Substitutions in a minibinder designed against an actinomycete nuclear transport factor 2 family protein

Target sequence: MNPNAPAPAASARMAEIHQLYHLQSHLIDGGRAAEWAATFTADGSFTSPTYPAPVTGTAALTAFAERFAAGCAADGVVRRHVVSNVALTGDDGAGTVRVEAYLQIVATPAGGTPHTERFTTLTDRLVHDGSGWRIAARVVRRDGTPAGPQA

Starting binder sequence: DYRIFVIEVNGRRVAVVIREDENGRLRFTFYIRRDSGKISREERRAIERAARRIASLLASRSGSSSRYEIRFYYYNPDDDQ

Backbone model:
């Protein structure tokens, strides 16, 4: 074995994807709304069967992250996006991949103790633009929500 | 860039997001929990006075009158996570 051989391309790709997900949580939890929106493509979308409408594009994504921060401040609650179980589950061979992950929202009310407020799954389509991975489409599904009428 | 802080109006916590555009115009967005009900006329006046005061303080830094707009957003935490 050559100890100085570069890591295989698949391992380097997963390291970059893990970094994207780790950073993304710090951005939204830290109130860095525009930087959070930039983890998506310019026309990227964030949809969920439990939300009334998709959030699409940089301006709408920035506003979403701002609303999250404002709501936490108004509620007096620290919320953290805890992403785990990040797995590459599809690859079209042309710069687009499918990633699945778990996402917890852990909430700590002022003077209180932390608890899991929401447990969700992420199904993401990622694209590479030559400089890095970005999310083109995210679908969030919340545990405990009936799936039938929301198709 | 933007800034967030919390004010209290008649015992109600209200988050304020302040954003400045490239022309120096300020936007105040007041976030109110949907389940706490609509703000009263009195609460609205208090919020408008607070926004005017903040805009005036920021404008004194630049030596110009402040231009601003006020928006209200009634949020549901379950929809904005």

The site centers on a target helix, where small residues (Ala69, Ala70, Gly71, Ala73, Ala74) lie among charged Glu66, Arg67 and Asp75. The 81-residue binder lays its β-strands across this helix and extends an acidic C-terminal tail toward target Arg118. All structures and binding changes come from computational prediction, and none is measured. Each variant is compared with the reference, the best design up to that point.

1. p.Ala15Gly, in binder strand 2, is predicted to be strongly deleterious. Ala15 rests against target Ala70 and Ala74, whereas the glycine variant cannot be placed on the target with confidence. Losing a methyl group and loosening the strand may be costly in this background, but no reliable structure is available to check this.

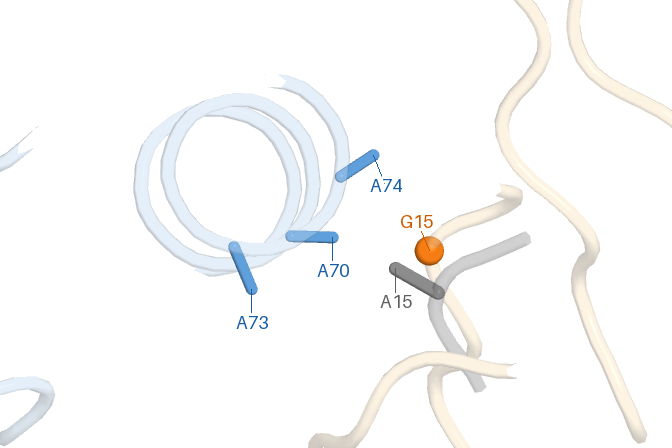
p.Ala15Gly with target Ala70, Ala73 and Ala74; in the close-ups, old side chains are gray, new ones orange and target residues blue. Each close-up shows one of several predicted models, with close polar atoms joined by dashes; only those that persist from model to model count as bonds in the text.

2. p.Arg33Lys, in strand 3, gives a poorer predicted binder. Lysine preserves the salt bridge to target Asp75, but binder Tyr75 loses contact with target Ala74, and binder Asp80 parts from target Arg67. The cost may lie in these indirect changes. The starting design remains the reference.

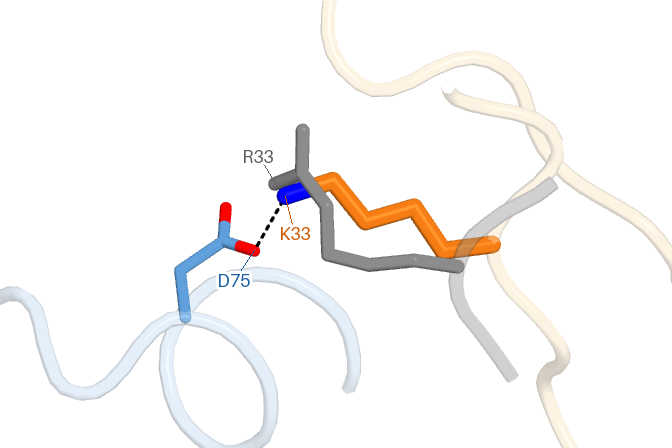
p.Arg33Lys with target Asp75.

3. With p.Arg19Lys, in strand 2, predicted binding is improved. Both residues form a salt bridge with target Glu66, but lysine also lies against that side chain, perhaps because its slimmer end fits more closely. Binder Gln81 loses its contact with target Phe68. This variant becomes the reference.

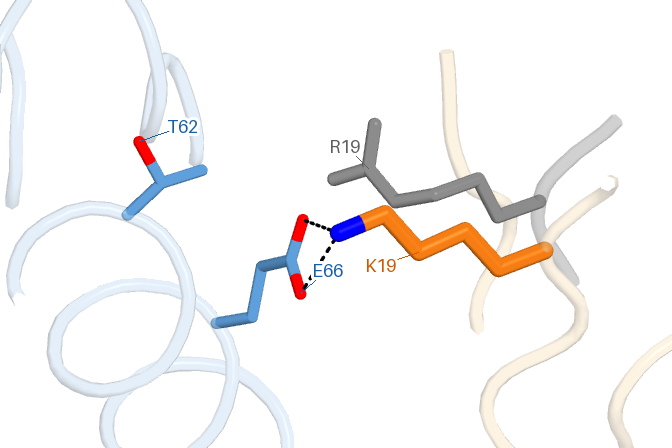
p.Arg19Lys with target Thr62 and Glu66.

4. p.Asp35Arg, a charge reversal in a binder loop, is expected to hurt and is not retained. Neither residue makes lasting contact with the target. Binder Tyr75 loses its contact with target Ala74, but the contacts do not reveal how the substitution acts.

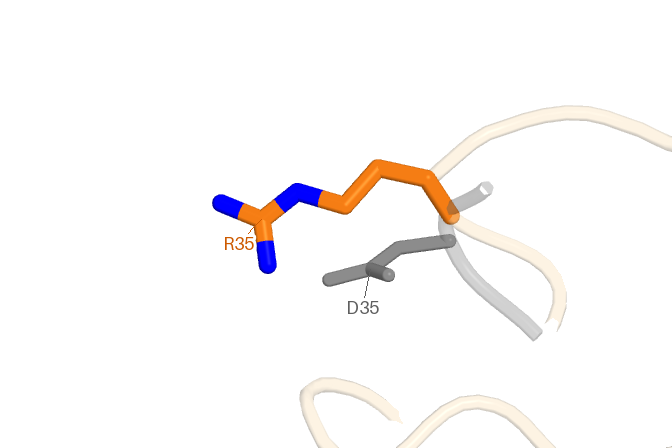
p.Asp35Arg, with no target residue close enough to draw.

5. p.Asp1Asn at the N-terminus, p.Ile7Val in strand 1 and p.Ile32Val in strand 3 are together predicted to be neutral. None of these positions engages the target before or after. Binder Gln81 regains target Phe68 without evident benefit, and the reference stands.

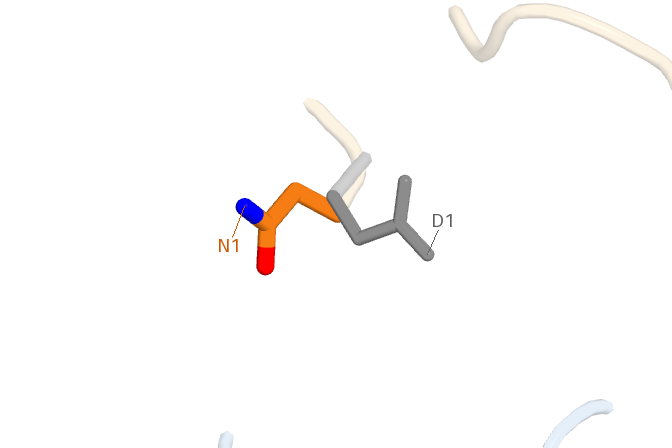
p.Asp1Asn, with no target residue close enough to draw.

6. p.Ala46Ser, in binder helix 1, leaves predicted binding unchanged. Both side chains stay clear of the target, so the added hydroxyl has no partner there. Binder Gln81 picks up contact with target Phe68 and a hydrogen bond to target Arg118, but the substitution is not kept.

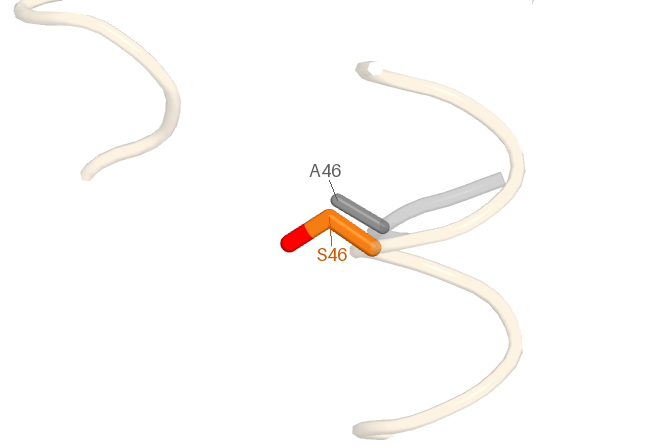
p.Ala46Ser, with no target residue close enough to draw.

7. p.Tyr73Asp, in strand 4, is predicted to be beneficial. Tyrosine lies against target Arg67, which the shorter aspartate only grazes. Binder Ile4, Val6 and Tyr75 gain contact with target Ala70, Ala74 and Arg67, respectively, while binder Ala15 loses target Ala74. Removing the ring may let the sheet settle better on the helix, and a negative charge plausibly suits the nearby arginine. The variant becomes the reference.

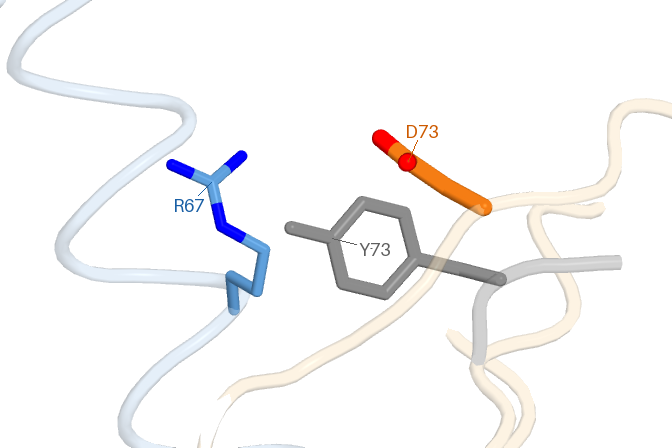
p.Tyr73Asp with target Arg67.

8. Combining p.Ala15Gly in strand 2, p.Ser64Ala in a loop and p.Asp79Glu in the tail yields a better predicted binder. Gly15 only brushes target Ala70 and Ala74, and position 64 stays off the interface. Asp79 contacts target Tyr51, Phe64 and Arg118, whereas Glu79 concentrates on Tyr51, through close contact and a backbone hydrogen bond. Binder Asp80 trades its earlier contacts with target Ser48 and Thr50 for a backbone hydrogen bond to Ser48 and contact with Phe68, and binder Arg13 settles against target Ala74.

No substitution can be credited individually, although the contrast with variant 1 suggests that the effect of Gly15 depends on the surrounding sequence. All three enter the reference.

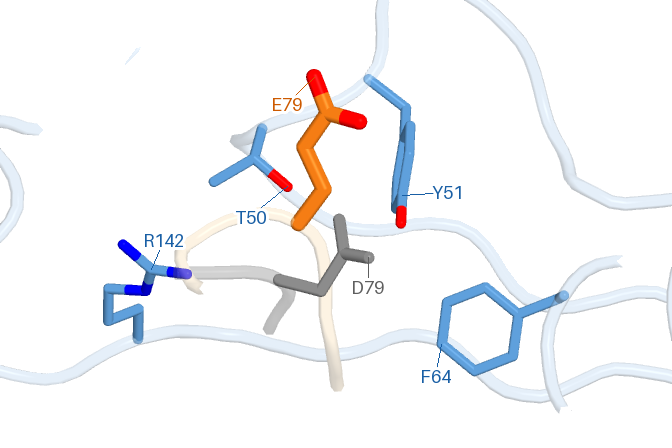
p.Asp79Glu with target Thr50, Tyr51, Phe64 and Arg142.

9. p.Asn10Asp, in a loop away from the interface, is predicted to be harmless. The tail gains contacts with target Tyr51 and Arg67, while binder Tyr31 loses target Ala70 and binder Tyr75 loses target Gly71 and Ala74. These shifts may offset each other. The reference is unchanged.

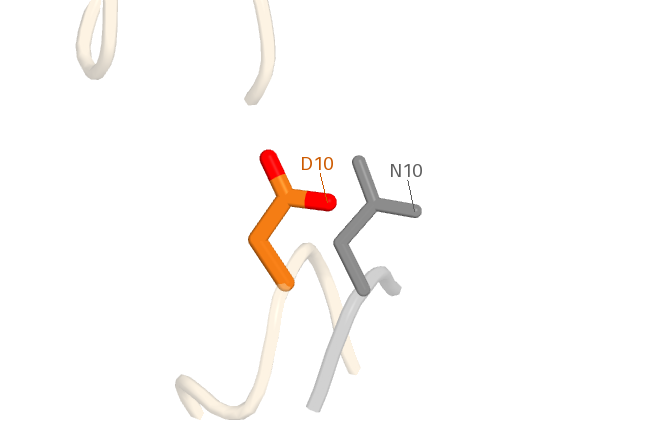
p.Asn10Asp, with no target residue close enough to draw.

10. Predicted binding is essentially the same with p.Val14Ile (strand 2), p.Ile32Val (strand 3) and p.Glu79Asp (tail). Either residue at position 14 only skims target Ala74, and position 32 makes no steady contact. Asp79 stays against target Tyr51 without the backbone hydrogen bond. Binder Gln81 gains a hydrogen bond to target His81, while binder Tyr31 and Tyr75 shed the same contacts as in variant 9. Glutamate thus seems dispensable at position 79, but the set is not adopted.

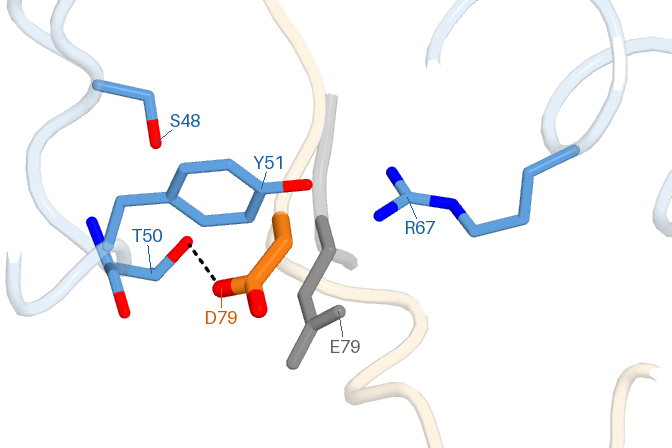
p.Glu79Asp with target Ser48, Thr50, Tyr51 and Arg67.

11. p.Arg33Lys, now in the current reference, is predicted to be neutral. The salt bridge to target Asp75 persists, the losses of variant 2 do not recur, and binder Gln81 gains contact with target Val140. Lysine apparently substitutes adequately in some backgrounds only. Arg33 is retained.

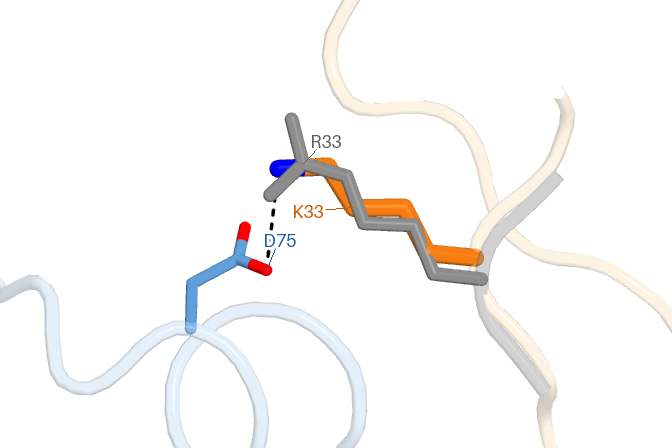
p.Arg33Lys with target Asp75.

12. p.Glu42Arg, in binder helix 1, is expected neither to help nor to hurt. Neither side chain engages the target, which may explain why the charge reversal is tolerated. Binder Gln81 again reaches target Val140, and the reference stands.

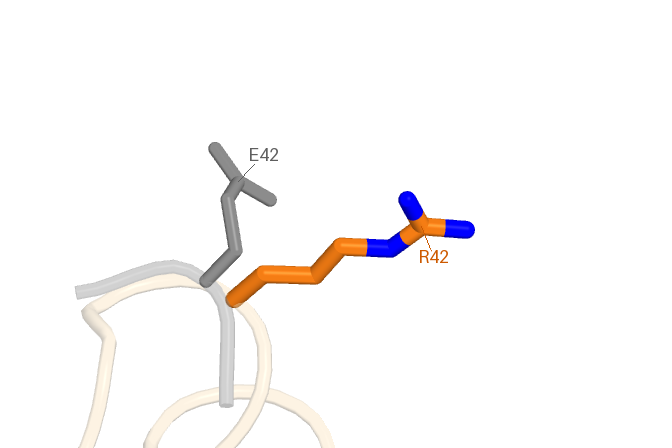
p.Glu42Arg, with no target residue close enough to draw.

13. p.Val14Ile alone makes no appreciable difference to predicted binding. Like valine, isoleucine has only glancing contact with target Ala74, so the extra carbon appears to add nothing to the interface. Val14 is kept.

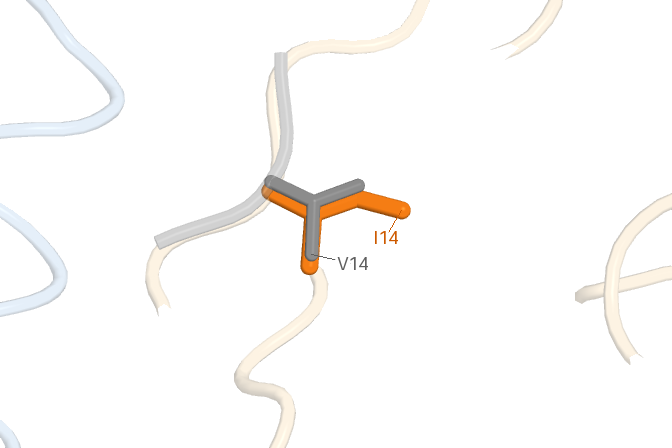
p.Val14Ile, with no target residue close enough to draw.

14. p.Tyr31Glu in strand 3, with p.Asp80Ser and p.Gln81Leu in the tail, produces a much poorer predicted binder and is discarded. Glu31 still meets target Arg67 and Ala70, but without an aromatic face. Ser80 makes a backbone hydrogen bond to target Arg142 in place of Asp80's salt bridge to Arg118 and its contacts with Ser48, Phe68 and His81. Leu81 gives up glutamine's hydrogen bond to target Arg138 and nestles among target residues including Phe46, Val55, Phe64 and Val140.

Binder Asp73 gains a salt bridge to target Arg67, but binder Tyr75 loses target Gly71, Ala74 and its hydrogen bond to Asp75. The new contacts appear not to repay the losses, although the responsible substitution cannot be identified.

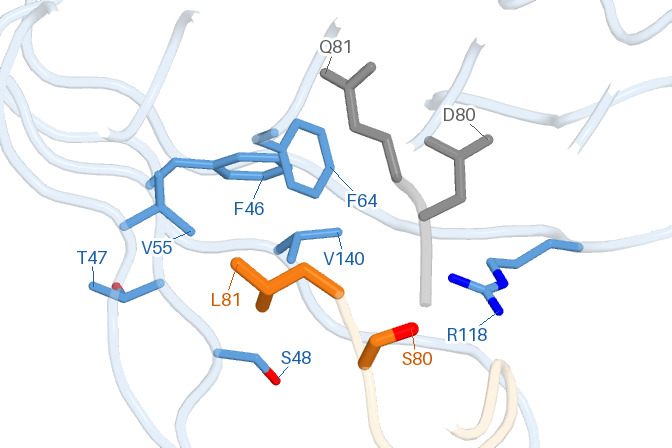
p.Gln81Leu and p.Asp80Ser with target Phe46, Thr47, Ser48, Val55, Phe64, Arg118 and Val140, the old binder being laid onto the new pose.

15. p.Arg33Trp is predicted to be very harmful and is not retained. Arginine pairs with target Asp75, whereas the tryptophan variant has no reliably modelled binding arrangement. A bulky, uncharged ring cannot form the salt bridge that both arginine and lysine make, which probably contributes.

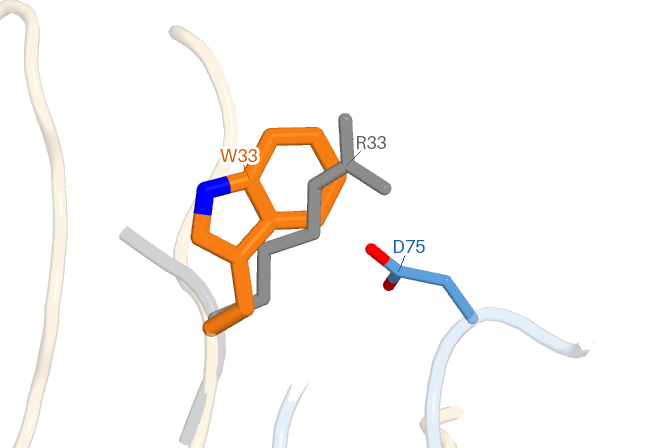
p.Arg33Trp with target Asp75, the variant being laid onto the earlier design's pose.

16. Predicted binding is sharply reduced by p.Val17Ile (strand 2), p.Tyr75Gln (strand 4) and p.Pro77Glu (tail). Ile17 presses more closely than valine on target Glu66 and Ala70. Gln75 keeps only target Arg67, losing tyrosine's contacts with Gly71, Ala74 and Asp75, and Glu77 lacks proline's backbone hydrogen bond to target Arg118.

Binder Asp73 again pairs with target Arg67, but binder Ile4, Asp78 and Asp80 lose interactions with target Ala70, Arg118 and Ser48, respectively. Reduced coverage of the helix and a looser tail are both plausible causes, and they cannot be separated. None of the substitutions is kept.

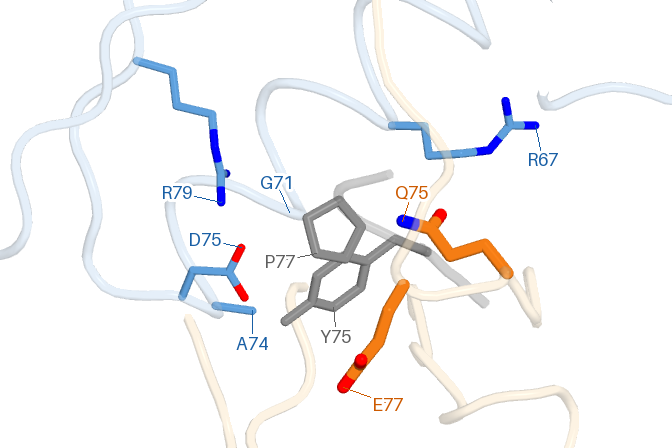
p.Tyr75Gln and p.Pro77Glu with target Arg67, Gly71, Ala74, Asp75 and Arg79.

The best design overall is variant 8, carrying p.Ala15Gly, p.Arg19Lys, p.Ser64Ala, p.Tyr73Asp and p.Asp79Glu. It is a far better predicted binder than the starting design, and its interface is modelled with confidence.

Final binder sequence: DYRIFVIEVNGRRVGVVIKEDENGRLRFTFYIRRDSGKISREERRAIERAARRIASLLASRSGASSRYEIRFDYYNPDEDQ

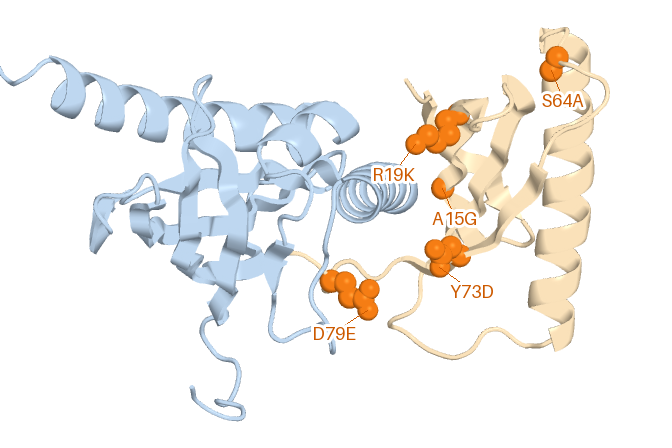
The whole final complex, with the target pale blue, the binder pale orange and side chains that differ from the start as orange spheres.

The predictions favor a binder that covers the target helix's small residues with nonpolar surface and pairs with its charges. Binder Ile4 and Val6 cover target Ala69, Ala70, Ala73 and Ala74, while binder Tyr2 and Arg13 hydrogen-bond to the target backbone, although none of these four is varied here. Binder Tyr31 and Tyr75 lay aromatic rings along the helix, the latter also hydrogen-bonding to target Asp75. Positive side chains are favored at binder position 19 (lysine, facing target Glu66) and position 33 (most dependably arginine, facing target Asp75), and aspartate is preferred to tyrosine at position 73. The favored tail keeps Pro77 and acidic residues at positions 78 to 80, engaging target Ser48, Tyr51, Arg118 and Arg142.

The predictions argue against tryptophan at binder position 33, arginine at position 35, and combinations that replace Tyr31 or Tyr75 while disturbing the tail, even when they add hydrophobic contact. Glycine at position 15 calls for caution, since it is favored only alongside other substitutions.